The target is a DUF1657 domain-containing protein from Clostridium: MNCYEAMKRMLEIDSKMLELGKLLANAKTVDDKARYEASIDTLELEFIKLKHQLQFTELNTNNPLNL

The starting binder is a nanobody (VHH): QVQLVETGGGLVQPGGSLRLSCTASGFTLSGYTTRWVRQAPGKGLEWLSGISADDGSTTYADSVKGRFTISRDNAKNTLYLQMNSLQPDDTAVYFCAAREPVTEDNYNLLRLKSYWGQGTQVTVSS

A model of the two together, with the target as the first chain:
């Protein structure tokens, strides 16, 4: 994935996370909250991975998130 | 300095039990929505269990319901995961995470504080 594609994906994730944030804020049941939280966690970790790729300088080889 | 640190992982035989701990530094864990997730080798993330910041309610993924118990000790600023009846497919790196609660006035997730631990390895093997 090149830098342009990484930036496009990060913008896409940002938009999806904003939509999920609205859904989470209005969730009526504990199960819906958990489902939205699970989706948010997956996207946040992808976002962090892409951010690290663009930074070029992450040196933590023990990164537990493998991003 | 903000940090989440998981401990308590290790090697355990099938049918065994482990308790994972996640201690927060630099912030108060009870003010955050907190959860455990895991990543098995070569697989994506699996959300396991969480405690809501709002009312302290707990939820569990179907895969761990009845075997795992999430809890929090506010005096120790520590989140726990009690894992019973462990099987080889529970082998994974286990992470704790904390995020500020979402509200109708503050739902931009990238503006909310969100912290992840470095993870602790759990291996279930005979």
């Amino acid at each position: 994935m090149n830098c342009y594609e990484a930036m496009k994906r990060m913008l896409e994730i940002d938009s999806k996370m904003l939509e999920l944030g609205k859904l989470l804020a209005n969730a009526k049941t504990v199960d819906d909250k958990a489902r939205y939280e699970a989706s948010i966690d997956t996207l946040e970790l992808e976002f962090i991975k892409l951010k690290h790729q663009l930074q070029f300088t992450e040196l933590n080889t023990n990164n537990p998130l493998n991003l | 300095q903000v940090q989440l640190v998981e401990t308590g992982g290790g090697l355990v035989q099938p049918g065994g039990s482990l308790r994972l701990s996640c201690t927060a530094s630099g912030f108060t864990l009870s003010g955050y929505t907190t959860r455990w997730v895991r990543q098995a080798p070569g697989k994506g993330l699996e959300w396991l269990s969480g405690i809501s910041a709002d009312d302290g309610s707990t939820t569990y993924a179907d895969s761990v319901k009845g075997r795992f118990t999430i809890s929090r000790d506010n005096a120790k600023n520590t989140l726990y995961l009690q894992m019973n009846s462990l099987q080889p497919d529970d082998t994974a790196v286990y992470f704790c995470a904390a995020r500020e609660p979402v509200t109708e006035d503050n739902y931009n997730l990238l503006r909310l504080k969100s912290y992840w631990g470095q993870g602790t390895q759990v291996t279930v093997s005979s």

The site is helical. Acidic target residues Glu37, Asp41 and Glu44 face binder arginines, while a largely nonpolar patch around target Met17, Leu18, Gly21 and Ile40 meets the binder's third binding loop, CDR3. Target Val30 and Ala34 lie against CDR2. Numbering is sequential along each chain and follows no antibody scheme. All structures and binding effects here are inferred by computation rather than observed.

Round 1 changes the binder's arginine 35 to methionine in CDR1, and predicted affinity falls sharply relative to the parent sequence, the best design so far. Arg35 forms a salt bridge with target Asp41, whereas the variant has no reliable pose. Methionine is long but neutral, which suggests that the charge matters.

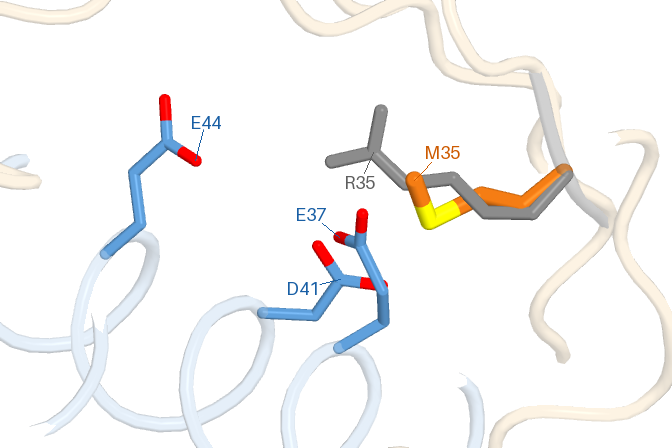
Arginine 35 to methionine, overlaid on the parent pose near target Glu37, Asp41 and Glu44, with the old side chain gray, the new orange and target residues blue. In every panel, a dashed line is a polar contact in that particular model; some don't hold up in repeat predictions, and the text doesn't count them.

Round 2 combines arginine 99 to lysine with leucine 110 to isoleucine, both in CDR3, and ranks worse. Arg99 bridges target Glu37, Asp41 and Glu44, and Leu110 rests against target Asp14, Met17 and Phe47. The variant's placement is uncertain. Charge and hydrophobicity are preserved, so side-chain shape probably matters at one or both positions.

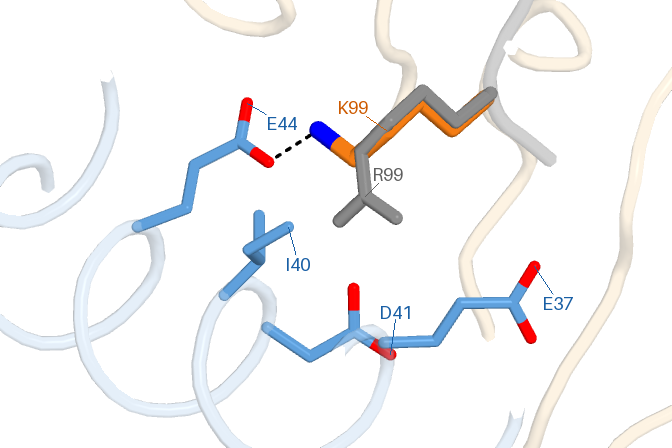
Arginine 99 to lysine, with target Glu37, Ile40, Asp41 and Glu44.

With glutamate 104 to tyrosine and tyrosine 107 to aspartate in round 3, the modelled interaction gets weaker. In CDR3, Glu104 only grazes the target, but Tyr107 covers target Leu18, Gly21 and Lys22. No dependable pose emerges. Aspartate may suit that partly nonpolar surface poorly, although neither replacement is tested alone.

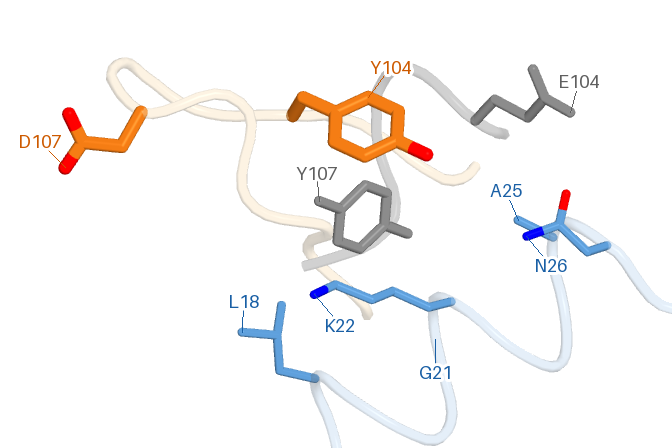
Glutamate 104 to tyrosine and tyrosine 107 to aspartate, overlaid on the parent pose near target Leu18, Lys22 and Ala25.

Round 4 changes arginine 99 to methionine and asparagine 108 to alanine, and predicted affinity falls. Methionine cannot form the salt bridges of Arg99, and alanine offers target Leu18 less surface than Asn108 does. Either loss could contribute, but the new contacts are unresolved.

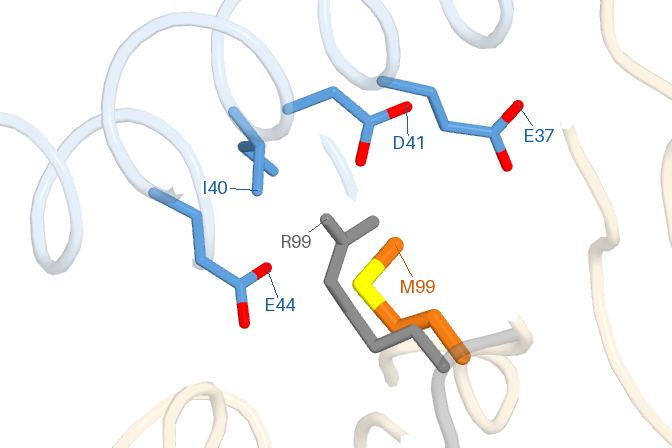
Arginine 99 to methionine, with target Glu37, Ile40, Asp41 and Glu44.

In round 5, threonine 33 to aspartate in CDR1 leaves predicted affinity about level. A marginal contact with target Glu37 becomes a close approach of like charges. Gains elsewhere, including a hydrogen bond from binder Trp116 to target Glu44, may offset the repulsion. The replacement is not kept.

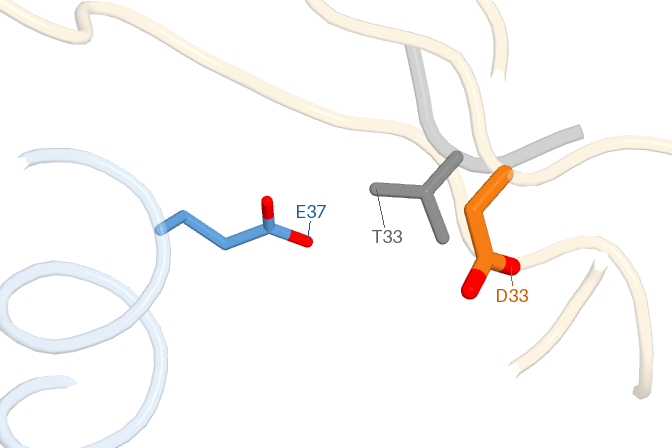
Threonine 33 to aspartate, beside target Glu37.

Round 6 pairs valine 102 to tyrosine with tyrosine 107 to phenylalanine, and the variant ranks worse. Val102, in CDR3, sits against target Leu24 and Ala25, where a large ring may not fit. Loss of the Tyr107 hydroxyl is another possible cause, and there is no trustworthy pose to distinguish them.

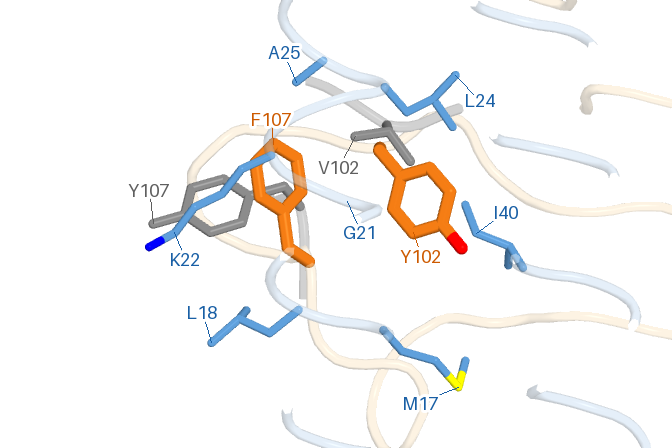
Valine 102 to tyrosine and tyrosine 107 to phenylalanine, overlaid on the parent pose near target Leu18, Gly21, Leu24 and Ala25.

Round 7 changes valine 102 to proline and leucine 109 to proline, and the modelled interface improves. Pro109 keeps the leucine's contacts with target Met17, Gly21 and Ile40, while Pro102 touches the target more lightly than valine. Binder Asn108 gains hydrogen bonds to the side chain and backbone of target Asp14. Proline restricts backbone motion, so one or both replacements may hold CDR3 in a favorable shape. Both enter the parent sequence.

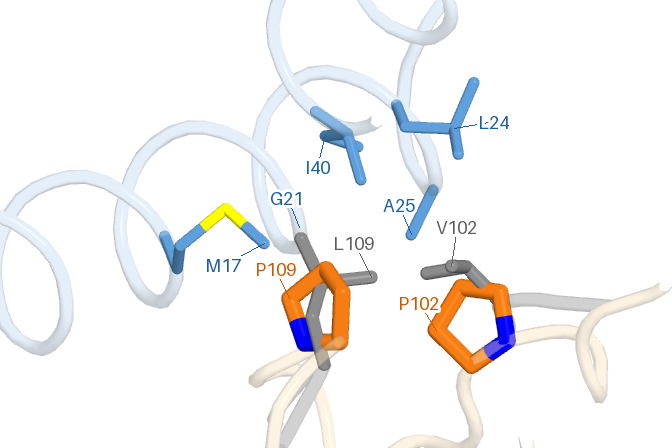
Valine 102 to proline and leucine 109 to proline, with target Met17, Gly21, Leu24, Ala25 and Ile40.

Arginine 35 to tyrosine, in round 8, ranks far worse. In the parent sequence Arg35 now pairs with target Asp41 and Glu44, while the variant cannot be placed with confidence. An aromatic ring appears no more able than methionine to stand in for the positive charge.

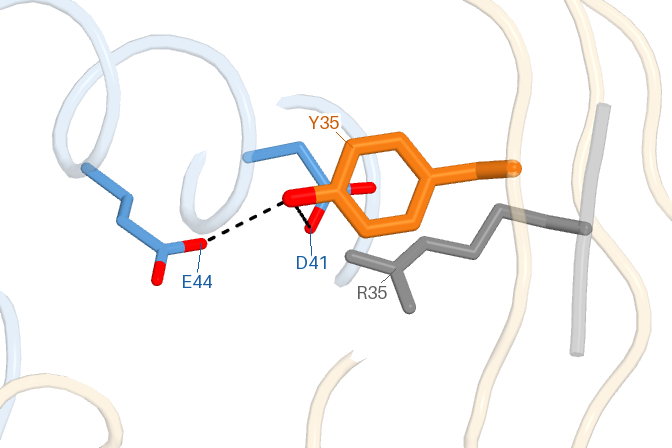
Arginine 35 to tyrosine, with target Asp41 and Glu44.

In round 9, arginine 99 to tyrosine and arginine 111 to lysine make the modelled interaction much weaker. Tyrosine removes the charge that Arg99 presents to the acidic cluster, whereas lysine could in principle keep the salt bridge from Arg111 to target Asp14. Position 99 is thus the likelier cause, though the pose is uncertain.

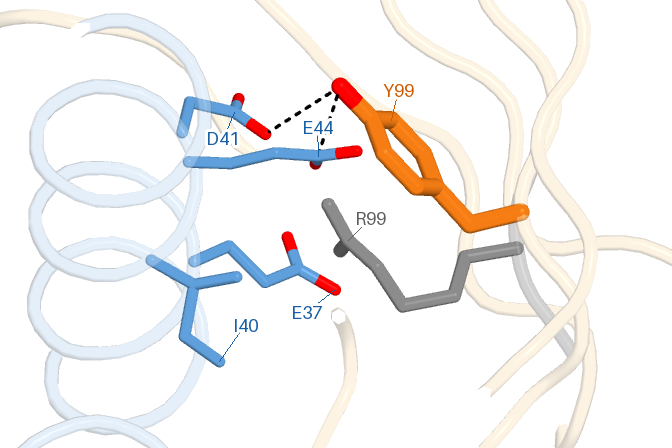
Arginine 99 to tyrosine, with target Glu37, Ile40, Asp41 and Glu44.

Round 10 changes threonine 33 to histidine and leucine 110 to phenylalanine, and the modelled interface deteriorates. Position 33 remains peripheral, and Phe110 adds target Ile13 to the leucine's contacts. However, binder Arg35 loses its bridge to target Glu44, and binder Asn108 its bond to the target Asp14 backbone. The larger ring may shift these polar contacts.

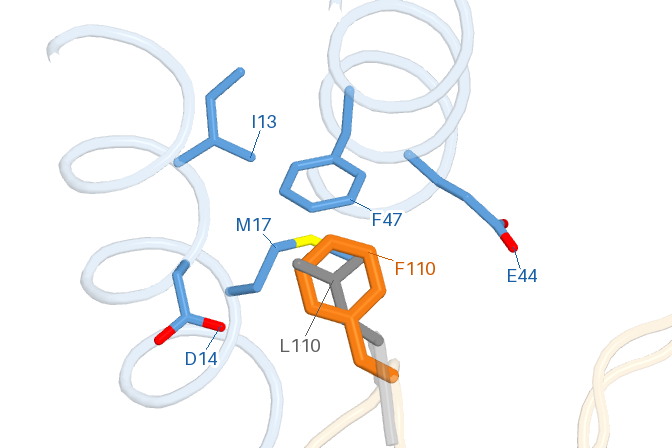
Leucine 110 to phenylalanine, with target Ile13, Asp14, Met17 and Phe47.

After threonine 59 to methionine in CDR2 and asparagine 108 to leucine in round 11, predicted affinity falls steeply. Thr59 lies against target Val30 and Ala34, and Asn108 hydrogen-bonds to target Asp14. A leucine side chain cannot make such bonds, which is a plausible cause, but the variant yields no reliable structure.

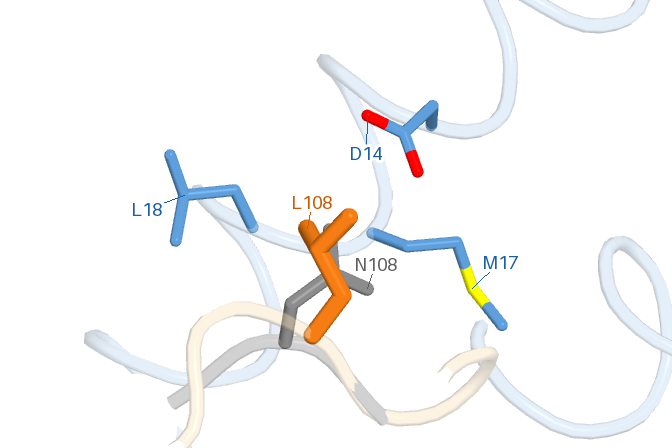
Asparagine 108 to leucine, with target Asp14, Met17 and Leu18.

Round 12 changes threonine 59 to tryptophan alone, and predicted affinity rises sharply. Trp59 retains target Val30 and Ala34 and extends to target Glu37. The broad indole probably covers this helical surface more fully, outweighing losses that include the bridge from binder Arg35 to target Glu44. Trp59 joins the parent sequence.

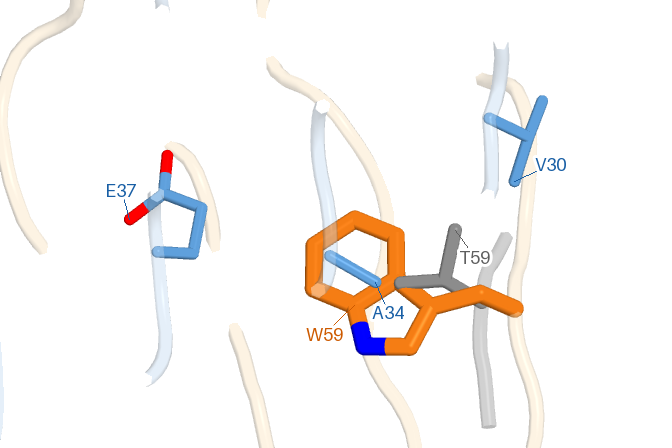
Threonine 59 to tryptophan, with target Val30, Ala34 and Glu37.

Round 13 tests proline 102 to serine with proline 109 to threonine, and the modelled interface deteriorates markedly. Both new residues keep much of the packing, and Thr109 hydrogen-bonds to the backbone of target Met17. Yet binder Asn108 loses its bonds to target Asp14, consistent with a role for one or both prolines in shaping the loop.

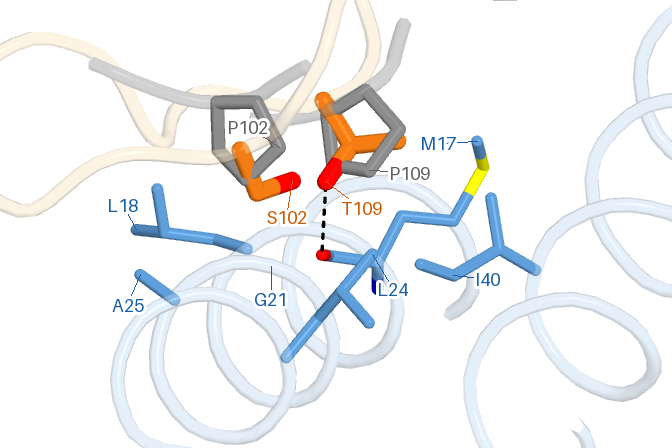
Proline 102 to serine and proline 109 to threonine, with target Met17, Gly21, Leu24, Ala25 and Ile40.

Threonine 33 to aspartate and proline 109 to leucine together rank worse in round 14. Leu109 adds a contact with target Leu20, but Asp33 puts negative charge beside target Glu37. Binder Trp59 loses contact with that glutamate, and binder Asp55 loses its bridge to target Lys33. Aspartate is tolerated in round 5, before Trp59 is present, so the cause may be the lost proline, the aspartate's new surroundings or both.

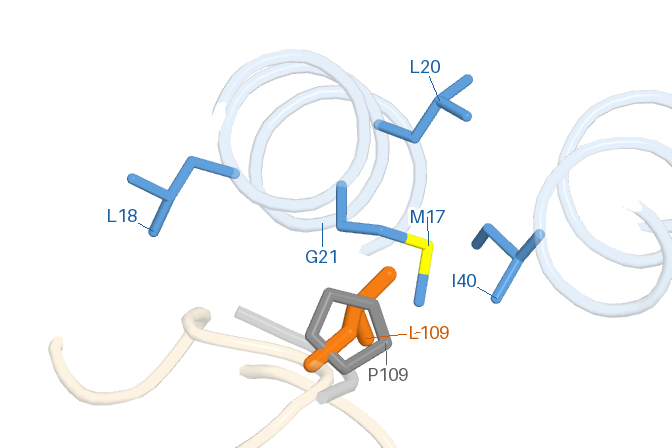
Proline 109 to leucine, with target Met17, Leu20, Gly21 and Ile40.

Round 15 changes threonine 58 to isoleucine and tyrosine 107 to proline, and the modelled interaction gets stronger. Position 58, in CDR2, only brushes target Val30 before and after. Pro107 trades the tyrosine's contacts with target Gly21, Lys22 and Ala25 for target Leu18. Contacts alone do not explain the gain, though a stiffer CDR3 might. Both replacements are carried forward.

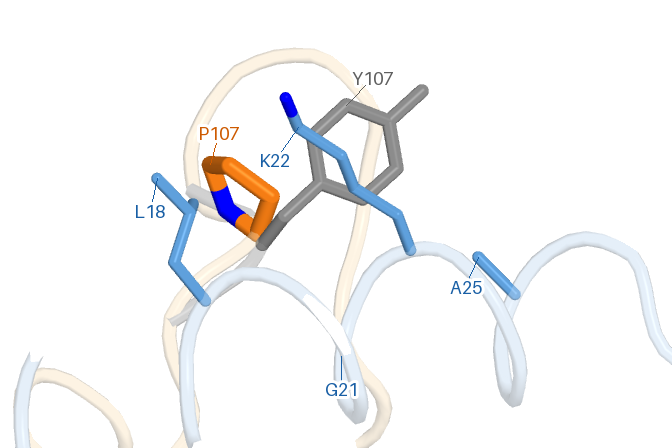
Tyrosine 107 to proline, with target Leu18, Gly21, Lys22 and Ala25.

With aspartate 55 to glutamate in CDR2 and leucine 110 to threonine in round 16, predicted affinity falls. Binder positions 54 and 55 both lose their salt bridges to target Lys33. Thr110 hydrogen-bonds to target Asp14 but no longer reaches target Phe47. The new polar contact apparently does not make up for these losses.

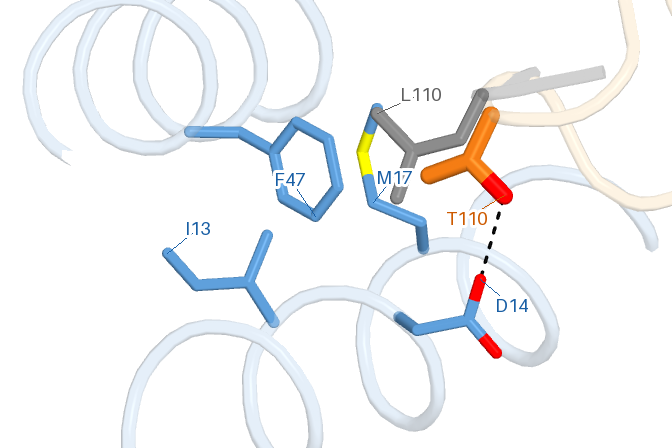
Leucine 110 to threonine, with target Ile13, Asp14, Met17 and Phe47.

Round 17 tests arginine 99 to tyrosine by itself, and it ranks far worse. Tyr99 rests against target Leu24 and Glu37, but the salt bridges to target Glu37, Asp41 and Glu44 disappear. Aromatic packing seems a poor exchange for charge pairing here.

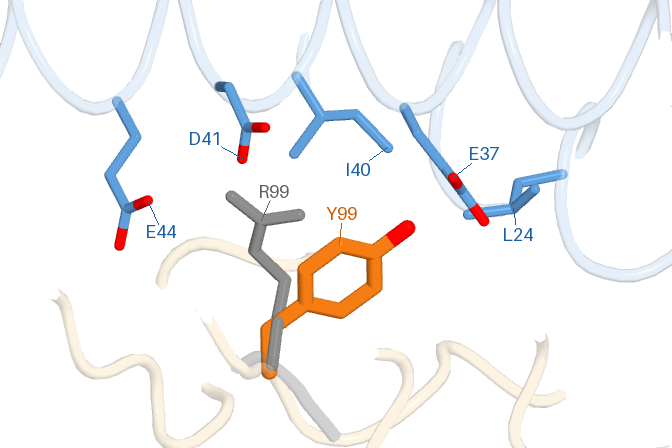
Arginine 99 to tyrosine, with target Leu24, Glu37, Asp41 and Glu44.

In round 18, serine 57 to threonine in CDR2 ranks about the same. The serine scarcely meets the target, whereas Thr57 contacts target Ala34. Binder Trp59 meanwhile loses target Val30, so gains and losses may cancel. The parent sequence stands.

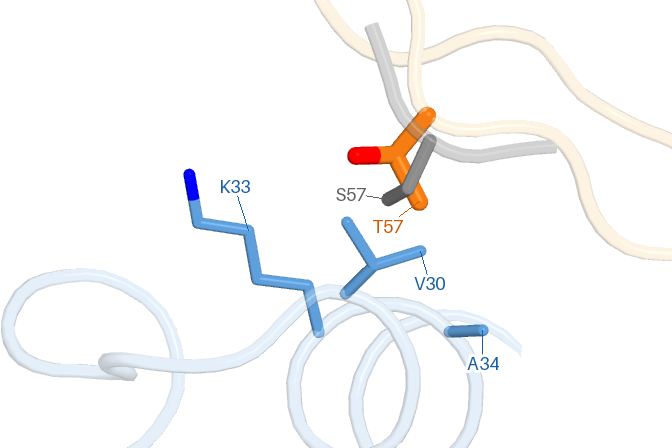
Serine 57 to threonine, with the parent overlaid on the variant's pose near target Val30, Lys33 and Ala34.

The best design, from round 15, carries Ile58, Trp59, Pro102, Pro107 and Pro109. Its interface is confidently predicted, and it ranks far better than the start: QVQLVETGGGLVQPGGSLRLSCTASGFTLSGYTTRWVRQAPGKGLEWLSGISADDGSIWYADSVKGRFTISRDNAKNTLYLQMNSLQPDDTAVYFCAAREPPTEDNPNPLRLKSYWGQGTQVTVSS

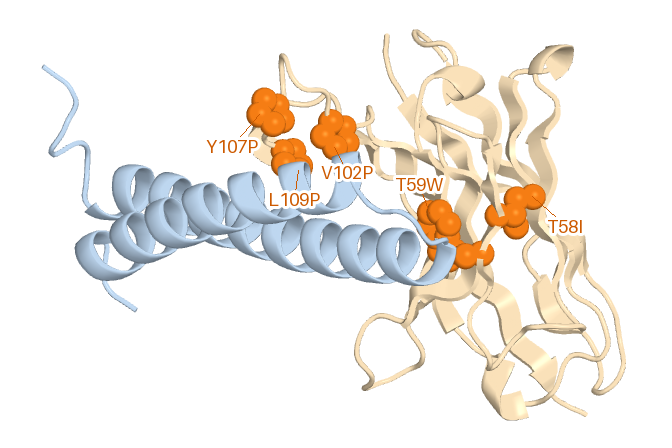
The final complex, with the target pale blue, the binder pale orange and side chains that differ from the start as orange spheres.

The predictions favor a binder with arginines at 35 and 99 against the target's acidic Glu37, Asp41 and Glu44, and tryptophan at 59 across target Val30, Ala34 and Glu37. In CDR3 they favor prolines at 102, 107 and 109, a hydrogen-bonding Asn108 facing target Asp14, and leucine at 110 against target Met17 and Phe47, although these preferences all come from paired replacements. Salt bridges from binder Asp54 and Asp55 to target Lys33, and from binder Arg111 to target Asp14, support the modelled interface, as do framework Trp47 and Trp116. The predictions disfavor neutral residues at 35 or 99, and CDR3 changes that add local contacts while loosening the hold of Asn108 on target Asp14.